# Side-chain swaps in a minibinder against a Mycobacterium haemophilum membrane protein

The starting design was a 65-residue minibinder modelled against a membrane protein from Mycobacterium haemophilum.

Target sequence, possibly one domain of the protein: MNWTTVAGSLATCVMTIAATPAAPLPSAHAKNGDTHVTGEGLEQTLDCNDSTLMVDGTANIVTAKGTCWAVTLMGSSNTVIADTVINDITVYGWDQTVFFHNGEPFIKDRGRELGMVNRLQRVPG

Starting design: ELFEFLKKNYKLYIFYEKRDDEDETIVIFAAKEDEKGNLYGPIFKFSRKNGKDTLEGTAIFLKKQ

The predicted pose of the binder on its target:
């Protein structure tokens, strides 16, 4: 019911709903609000501070220090280098990169379902 | 009206995400196919978090399937 207003406006097409049960374990980690980086060609270093890091746009590069509760990318050619990600990494679009050093996030590559290529990897360090 | 325009002119791919009861998102990729079979078009993200609604959009290009 929560999305009736939004979904009602957009629900009359043939819908392919790719609802993946993302049931991450309940976490003792704090969850704060959102951290937004929206733009074109931005380069930022920030402290995620237990937030959901949202990167929207094109060719942005974000270095996220501390702990991100989640990371969400929407667009193309964005790069996130994160220290720690707790809950999930969710990516819409193509040519996007998320490297993370710590955490066990659930990986949702929604671009791959449409044949798009993203690189979402744990890396040493 | 926007929805009917999109449905008529694009192929729609719709994703639903729910992280918890106060964190829900619907993402719509409205795609056109070029003459080589590549898909591109805007992505719209409709989020409801802690009772607050937001709308975000961007353009993407998918290389050949």

The binder laid four strands across the target's strands and a nearby helix. Its Phe15, Val27, Phe29 and Ile43 covered a largely hydrophobic patch that included target Met74, Tyr92, Leu114 and Met116. Around this patch, binder Glu17 formed salt bridges with target Lys108 and Arg110, while binder Arg19, Lys45 and Lys49 paired with target Asp88, Asp56 and Asp34, respectively.

Nothing was measured in a lab: every structure and outcome came from a prediction model. Each step was compared with the working design, the best one up to that point.

## 1. Phe15→Tyr

Binder Phe15, on the first strand, lay against target Tyr92, Arg110 and Leu114. Swapping it for tyrosine left predicted binding about the same, and the starting design stayed. In a shifted pose, Tyr15 kept the first two contacts but lost the leucine. The added hydroxyl apparently offered no net benefit.

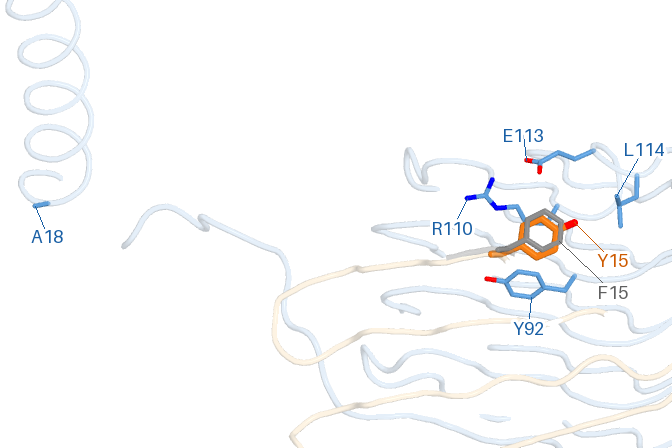
Phe15→Tyr, with the old side chain gray, the new one orange, and target residues including Tyr92, Arg110 and Leu114 blue. The close-ups each come from a single predicted structure, whose polar contacts are dashed; the text goes by what most predictions agree on, which may be fewer bonds.

## 2. Leu62→Lys

Binder Leu62, in the loop after the fourth strand, rested on target Met116. With lysine there, the design was predicted to bind far more tightly and became the working design.

Lys62 only grazed target Glu40, Thr58 and Trp94, but the pose shifted and binder Phe61 gained contacts with target Gly75, Tyr92 and Gly93. Binder Glu56 also eased away from the like charge of target Asp56. This reseating may have mattered more than the lysine's own contacts.

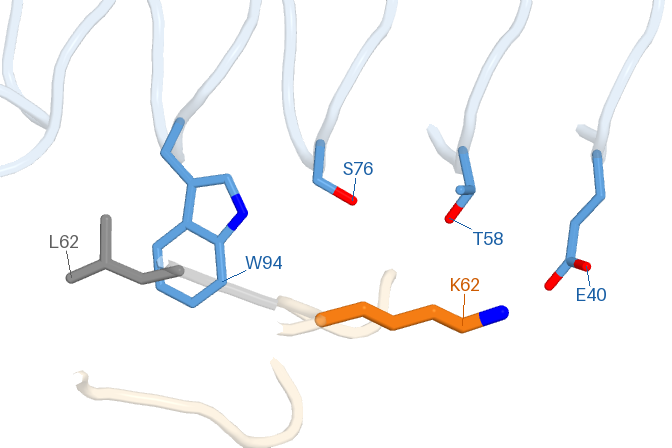
Leu62→Lys near target Glu40, Thr58 and Trp94, with the old binder overlaid on the new pose.

## 3. Lys45→Tyr/Ala59→Lys

Binder Lys45, on the third strand, formed a salt bridge with target Asp56, and both it and binder Ala59 touched target Met74. The calculation strongly disfavored the double swap, which was dropped. The variant could not be placed reliably. Losing the positive charge beside the aspartate was a plausible cause, though this step did not separate the two swaps.

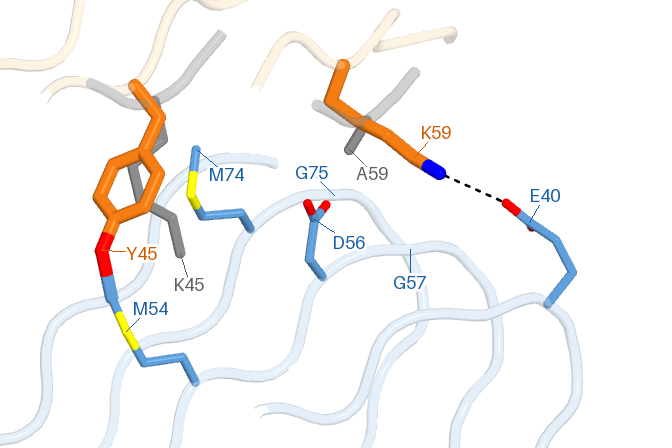
Lys45→Tyr/Ala59→Lys, with target residues including Glu40, Asp56 and Met74.

## 4. Thr58→Ile/Ile60→Phe

On the fourth strand, binder Thr58 lightly touched target Asp56 and Met74, while binder Ile60 brushed target Thr58 and Ser76. The variant was predicted to bind more weakly and was set aside. Both new side chains made only glancing contacts, and binder Phe61 came off target Gly75 and Tyr92. The extra bulk seemed to disturb a neighbor without filling any useful space.

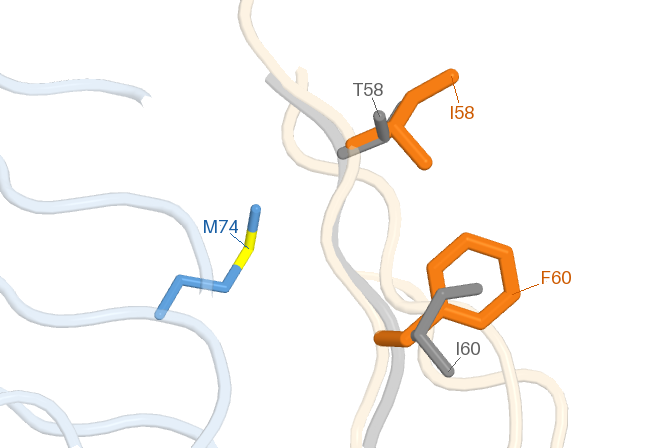
Thr58→Ile/Ile60→Phe near target Met74, with the old binder overlaid on the new pose.

## 5. Phe15→Trp/Lys45→Arg

Binder Phe15 sat against target Tyr92, Arg110 and Leu114, and binder Lys45 against target Asp56 and Met74. This pair of swaps was favored by the calculation, and both were carried forward.

Trp15 kept the old packing and added a hydrogen bond to target Glu113, while Arg45 preserved the lysine's salt bridge and packing. Binder Glu22 took over from Asp20 and Asp23 as the partner of target Lys31. Either swap, or both, could have produced the gain.

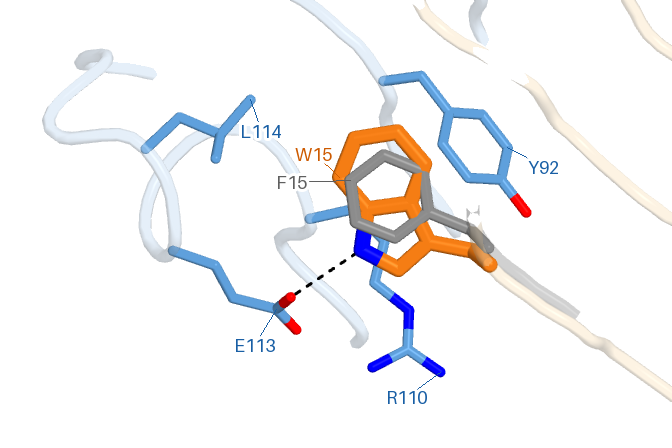
Phe15→Trp among target Tyr92, Arg110, Glu113 and Leu114.

## 6. Asp20→Glu

Binder Asp20, on the first strand, now had no lasting contact with the target. Lengthening it to glutamate made little difference to predicted binding, so the aspartate stayed. Glu20 made a backbone hydrogen bond with target Lys31, which apparently added little.

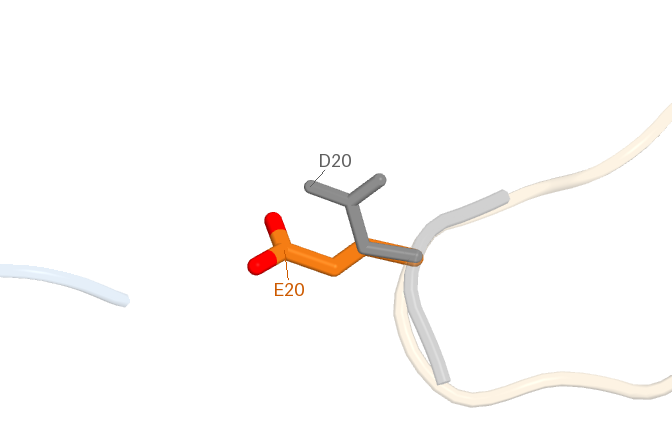
Asp20→Glu, with the old binder overlaid on the new pose and no target residue close enough to draw.

## 7. Arg45→Lys

Binder Arg45 paired with target Asp56 and lay on target Met74. Restoring lysine, with Trp15 still present, was predicted to weaken binding, and arginine was kept.

Lysine made the same kinds of contact, but the pose shifted and target Lys31 returned to its earlier partners. This isolated a contribution from arginine, perhaps because its broad guanidinium group met the aspartate with better geometry. Tryptophan's share of the earlier gain remained unknown.

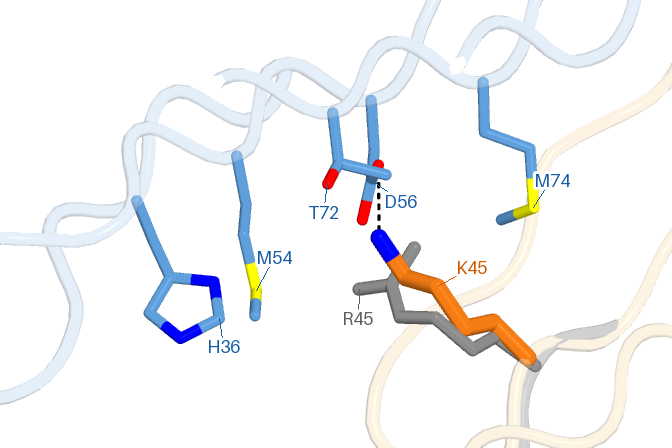
Arg45→Lys, with target residues including Met54, Asp56 and Met74.

## 8. Glu22→Trp

Binder Glu22, in a loop, leaned on target Lys31 and formed a salt bridge with it. Tryptophan was heavily disfavored by the calculation and was discarded. No dependable pose emerged. Earlier designs had managed without this salt bridge, so a bulky ring in a small acidic loop may have been as much of a problem as the lost charge.

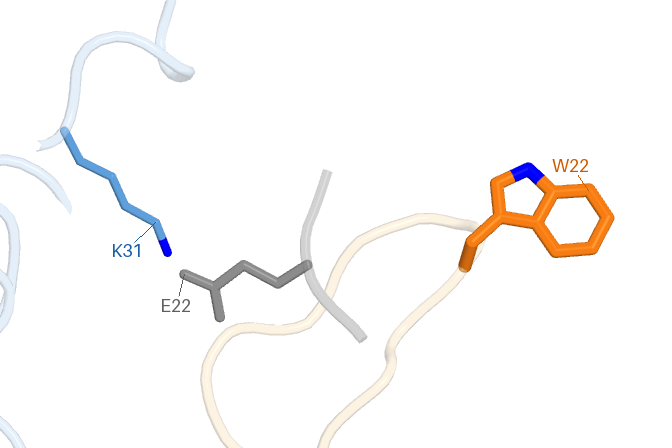
Glu22→Trp beside target Lys31, with the variant overlaid on the earlier pose.

## 9. Tyr13→Arg

Binder Tyr13, on the first strand, rested against target Leu114. The arginine variant was predicted to bind more weakly, so tyrosine remained. Arg13 still reached the leucine, leaving no lost contact to explain the result. An aromatic ring may simply cover that nonpolar side chain better than a flexible, charged one.

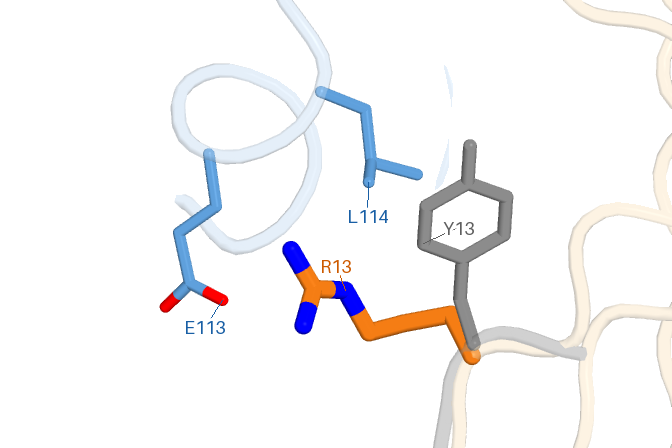
Tyr13→Arg beside target Glu113 and Leu114.

## 10. Glu17→Ser

Binder Glu17 touched and hydrogen-bonded to target Tyr92, and formed salt bridges with target Lys108 and Arg110. The calculation disfavored serine, and the working design stood. Ser17 only skimmed the tyrosine and arginine, and binder Ile43 also lost contact with that tyrosine. Small gains elsewhere apparently could not make up for the missing salt bridges.

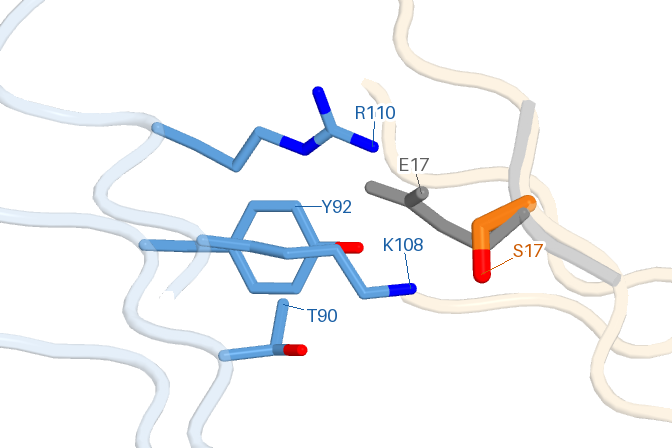
Glu17→Ser facing target Thr90, Tyr92, Lys108 and Arg110.

## 11. Asp21→Asn/Leu39→Ile

Binder Asp21 sat in a loop with no consistent target partner, while binder Leu39, on the third strand, touched target Leu114. Together the swaps were predicted to weaken binding, and neither was kept.

Asn21 stayed clear of the target, Ile39 merely brushed target Met116, and binder Lys62 lost a salt bridge it had been making with target Glu40. Isoleucine's different branching may have spoiled the packing, but the loop swap could also have contributed.

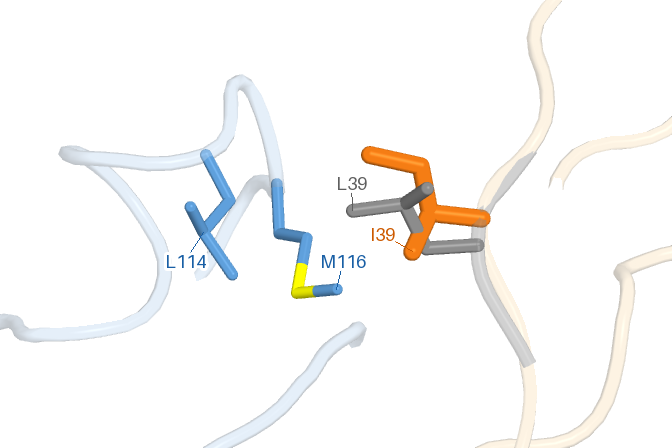
Leu39→Ile near target Leu114 and Met116.

## 12. Trp15→Val/Ile43→Leu

Binder Trp15 contacted target Tyr92, Arg110, Glu113 and Leu114, and binder Ile43 lay on target Met74 and Tyr92. This variant was predicted to bind far more weakly and was dropped. Its placement was too uncertain to read contacts from. Valine would remove both a broad ring and a hydrogen-bond donor, though its effect could not be separated from that of the leucine.

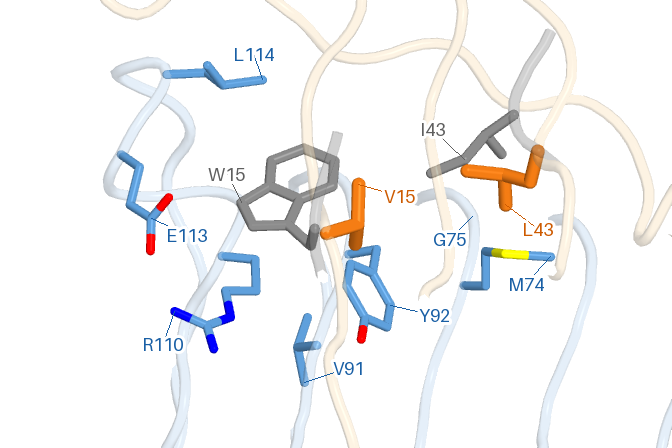
Trp15→Val/Ile43→Leu near target Met74, Tyr92, Arg110 and Leu114, with the variant overlaid on the earlier pose.

## 13. Ile43→Tyr

Binder Ile43, on the third strand, met target Met74 and Tyr92 in the hydrophobic patch. The calculation strongly disfavored tyrosine, so isoleucine stayed. The model found no convincing arrangement for the complex. A longer, rigid side chain with a polar tip probably did not fit between the two sheets.

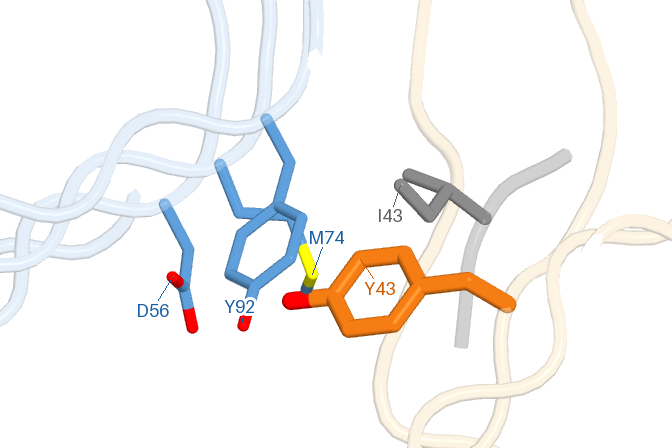
Ile43→Tyr near target Asp56, Met74 and Tyr92, with the variant overlaid on the earlier pose.

## 14. Phe61→Arg

Binder Phe61, on the fourth strand, touched target Gly75, Tyr92, Gly93, Trp94 and Met116. The arginine variant was predicted to bind more tightly and became the working design.

Arg61 kept only the contacts with target Trp94 and Met116. As the pose shifted, binder Thr25 reached target Tyr92 and binder Ile43 reached target Trp94. Binder Asp20 replaced Glu22 at target Lys31, and binder Glu17 lost its hydrogen bond to target Tyr92. The gain may have come from the new seating, or from a cation–π attraction between arginine and the tryptophan ring.

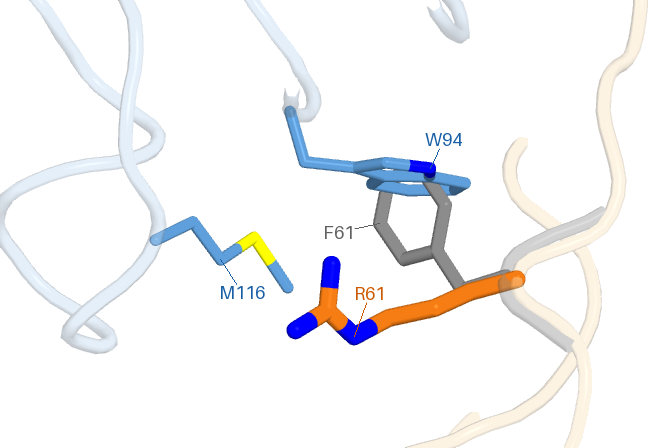
Phe61→Arg against target Trp94 and Met116, with the old binder overlaid on the new pose.

## 15. Glu17→Asp

Binder Glu17 still lay on target Tyr92 and paired with target Lys108 and Arg110. Predicted binding was essentially unchanged with aspartate, and glutamate was retained. In a shifted pose, Asp17 held both salt bridges and hydrogen-bonded to the tyrosine, while binder Arg19 gained a hydrogen bond to the backbone of target Val71. Set beside the serine result, this suggested that charge mattered more than length here.

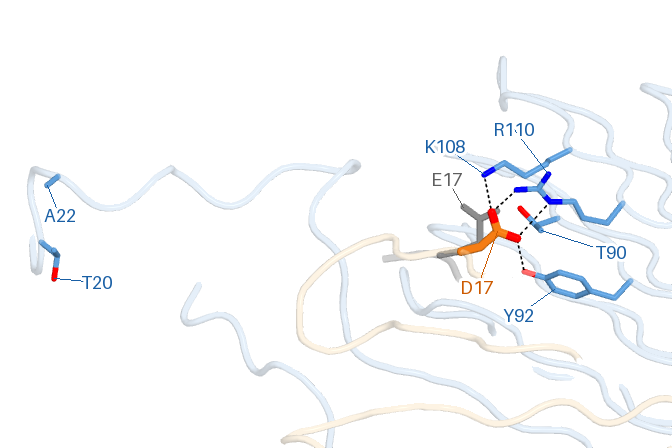
Glu17→Asp, with target residues including Tyr92, Lys108 and Arg110.

## 16. Arg61→Trp

Binder Arg61 rested on target Trp94 and Met116. Tryptophan was disfavored by the calculation and was not adopted. The binder took a different pose, with Trp61 on target Gly75 and Met116 but off target Trp94. Arginine had now outperformed two aromatic residues, suggesting that this site suited a flexible cation better than a large ring.

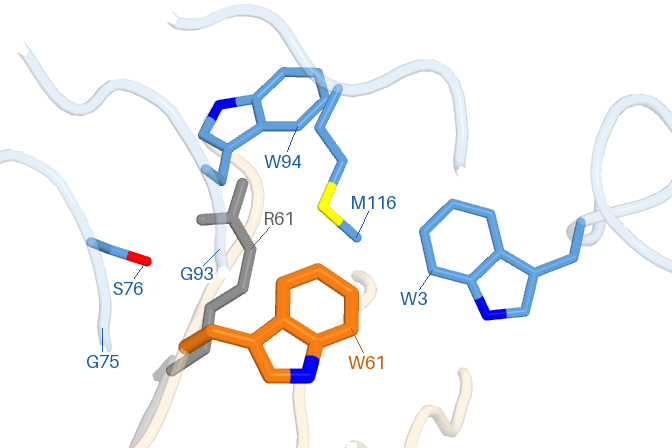
Arg61→Trp near target Gly75, Trp94 and Met116, with the old binder overlaid on the new pose.

## 17. Leu12→Gln

Binder Leu12, on the first strand, made no persistent contact with the target. With glutamine, the design was predicted to bind far more weakly, and leucine was kept. No trustworthy pose was obtained, and interface contacts did not explain the loss. The leucine may help hold the binder's own hydrophobic core together.

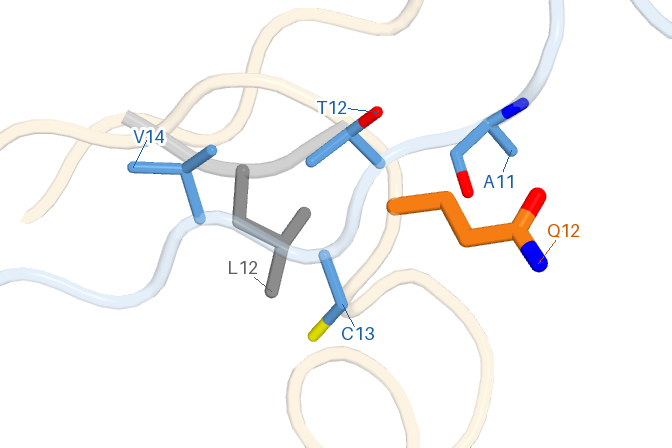
Leu12→Gln near target Ala11, Thr12, Cys13 and Val14, with the variant overlaid on the earlier pose.

## 18. Glu56→Ile

Binder Glu56, on the fourth strand, made only light contact with target His36, Thr38 and Asp56. The calculation disfavored isoleucine by a wide margin, and the swap was dropped.

Ile56 just reached target Asp56, and the pose shifted. Despite some new contacts, binder Asp20, Thr25 and Leu39 lost their hold on target Lys31, Tyr92 and Leu114, respectively, and binder Glu22 approached the like charge of target Asp34. The cost probably came from this wider rearrangement.

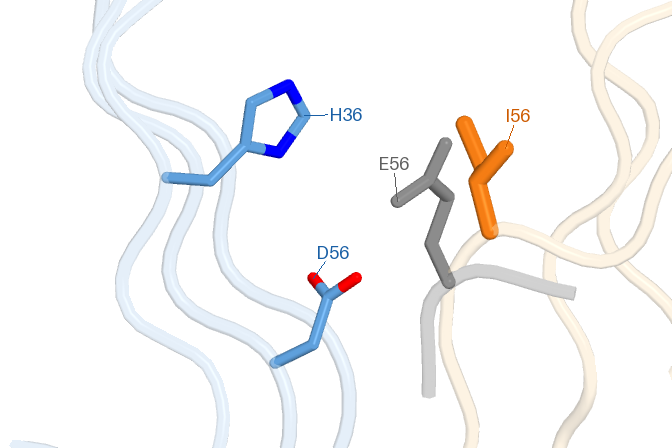
Binder Glu56→Ile beside target His36 and Asp56.

## 19. Arg45→Tyr

Binder Arg45 lay against target Met74 and Asp56, forming a salt bridge with the latter. The tyrosine variant was predicted to bind much more weakly, so arginine stayed. As in step 3, the binder could not be positioned with confidence, this time with tyrosine as the only change. The site appeared to need a positive charge, which arginine supplied better than lysine.

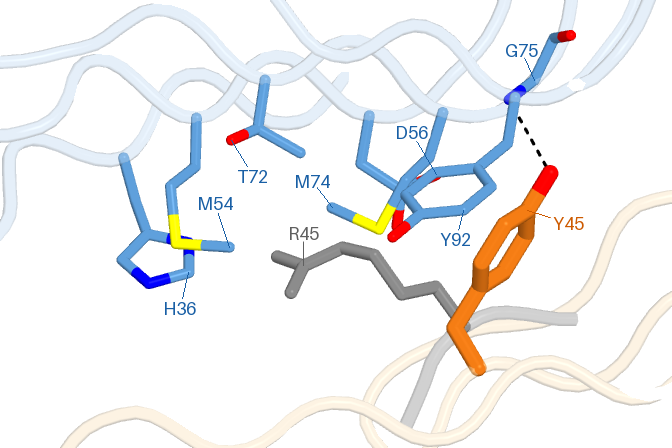
Arg45→Tyr, with target residues including Met54, Asp56 and Met74.

## The final design and what the target wants

The best design was the one from step 14, carrying Phe15→Trp/Lys45→Arg/Phe61→Arg/Leu62→Lys. It was predicted to bind far more tightly than the start, with a confidently modelled interface.

Final design: ELFEFLKKNYKLYIWYEKRDDEDETIVIFAAKEDEKGNLYGPIFRFSRKNGKDTLEGTAIRKKKQ

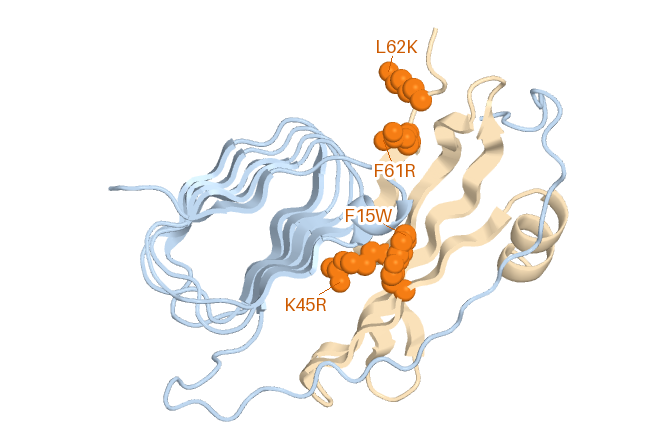
The whole final complex, with the target pale blue, the binder pale orange, and side chains that differ from the start as orange spheres.

The predictions favored close hydrophobic coverage of target Met74, Tyr92, Leu114 and Met116. On the binder, that meant aromatic rings at positions 13 and 15 and a compact aliphatic side chain at 43, supported by Val27, Phe29 and Leu39. Tryptophan at 15 also offered a hydrogen bond to target Glu113, although its benefit was never isolated.

Around that patch, they favored well-placed charges: an acid of either length at binder position 17 for target Lys108 and Arg110, arginine at 45 for target Asp56, and arginine at 61 against target Trp94. Lysine was strongly preferred to leucine at binder position 62, near target Glu40.

The predictions argued against tyrosine at binder positions 43 or 45, tryptophan at 22 or 61, added bulk at 58 and 60 together, and loss of the charge at 17. They also favored keeping binder Leu12 and Glu56, where the swaps tried were costly even though those residues made little contact with the target.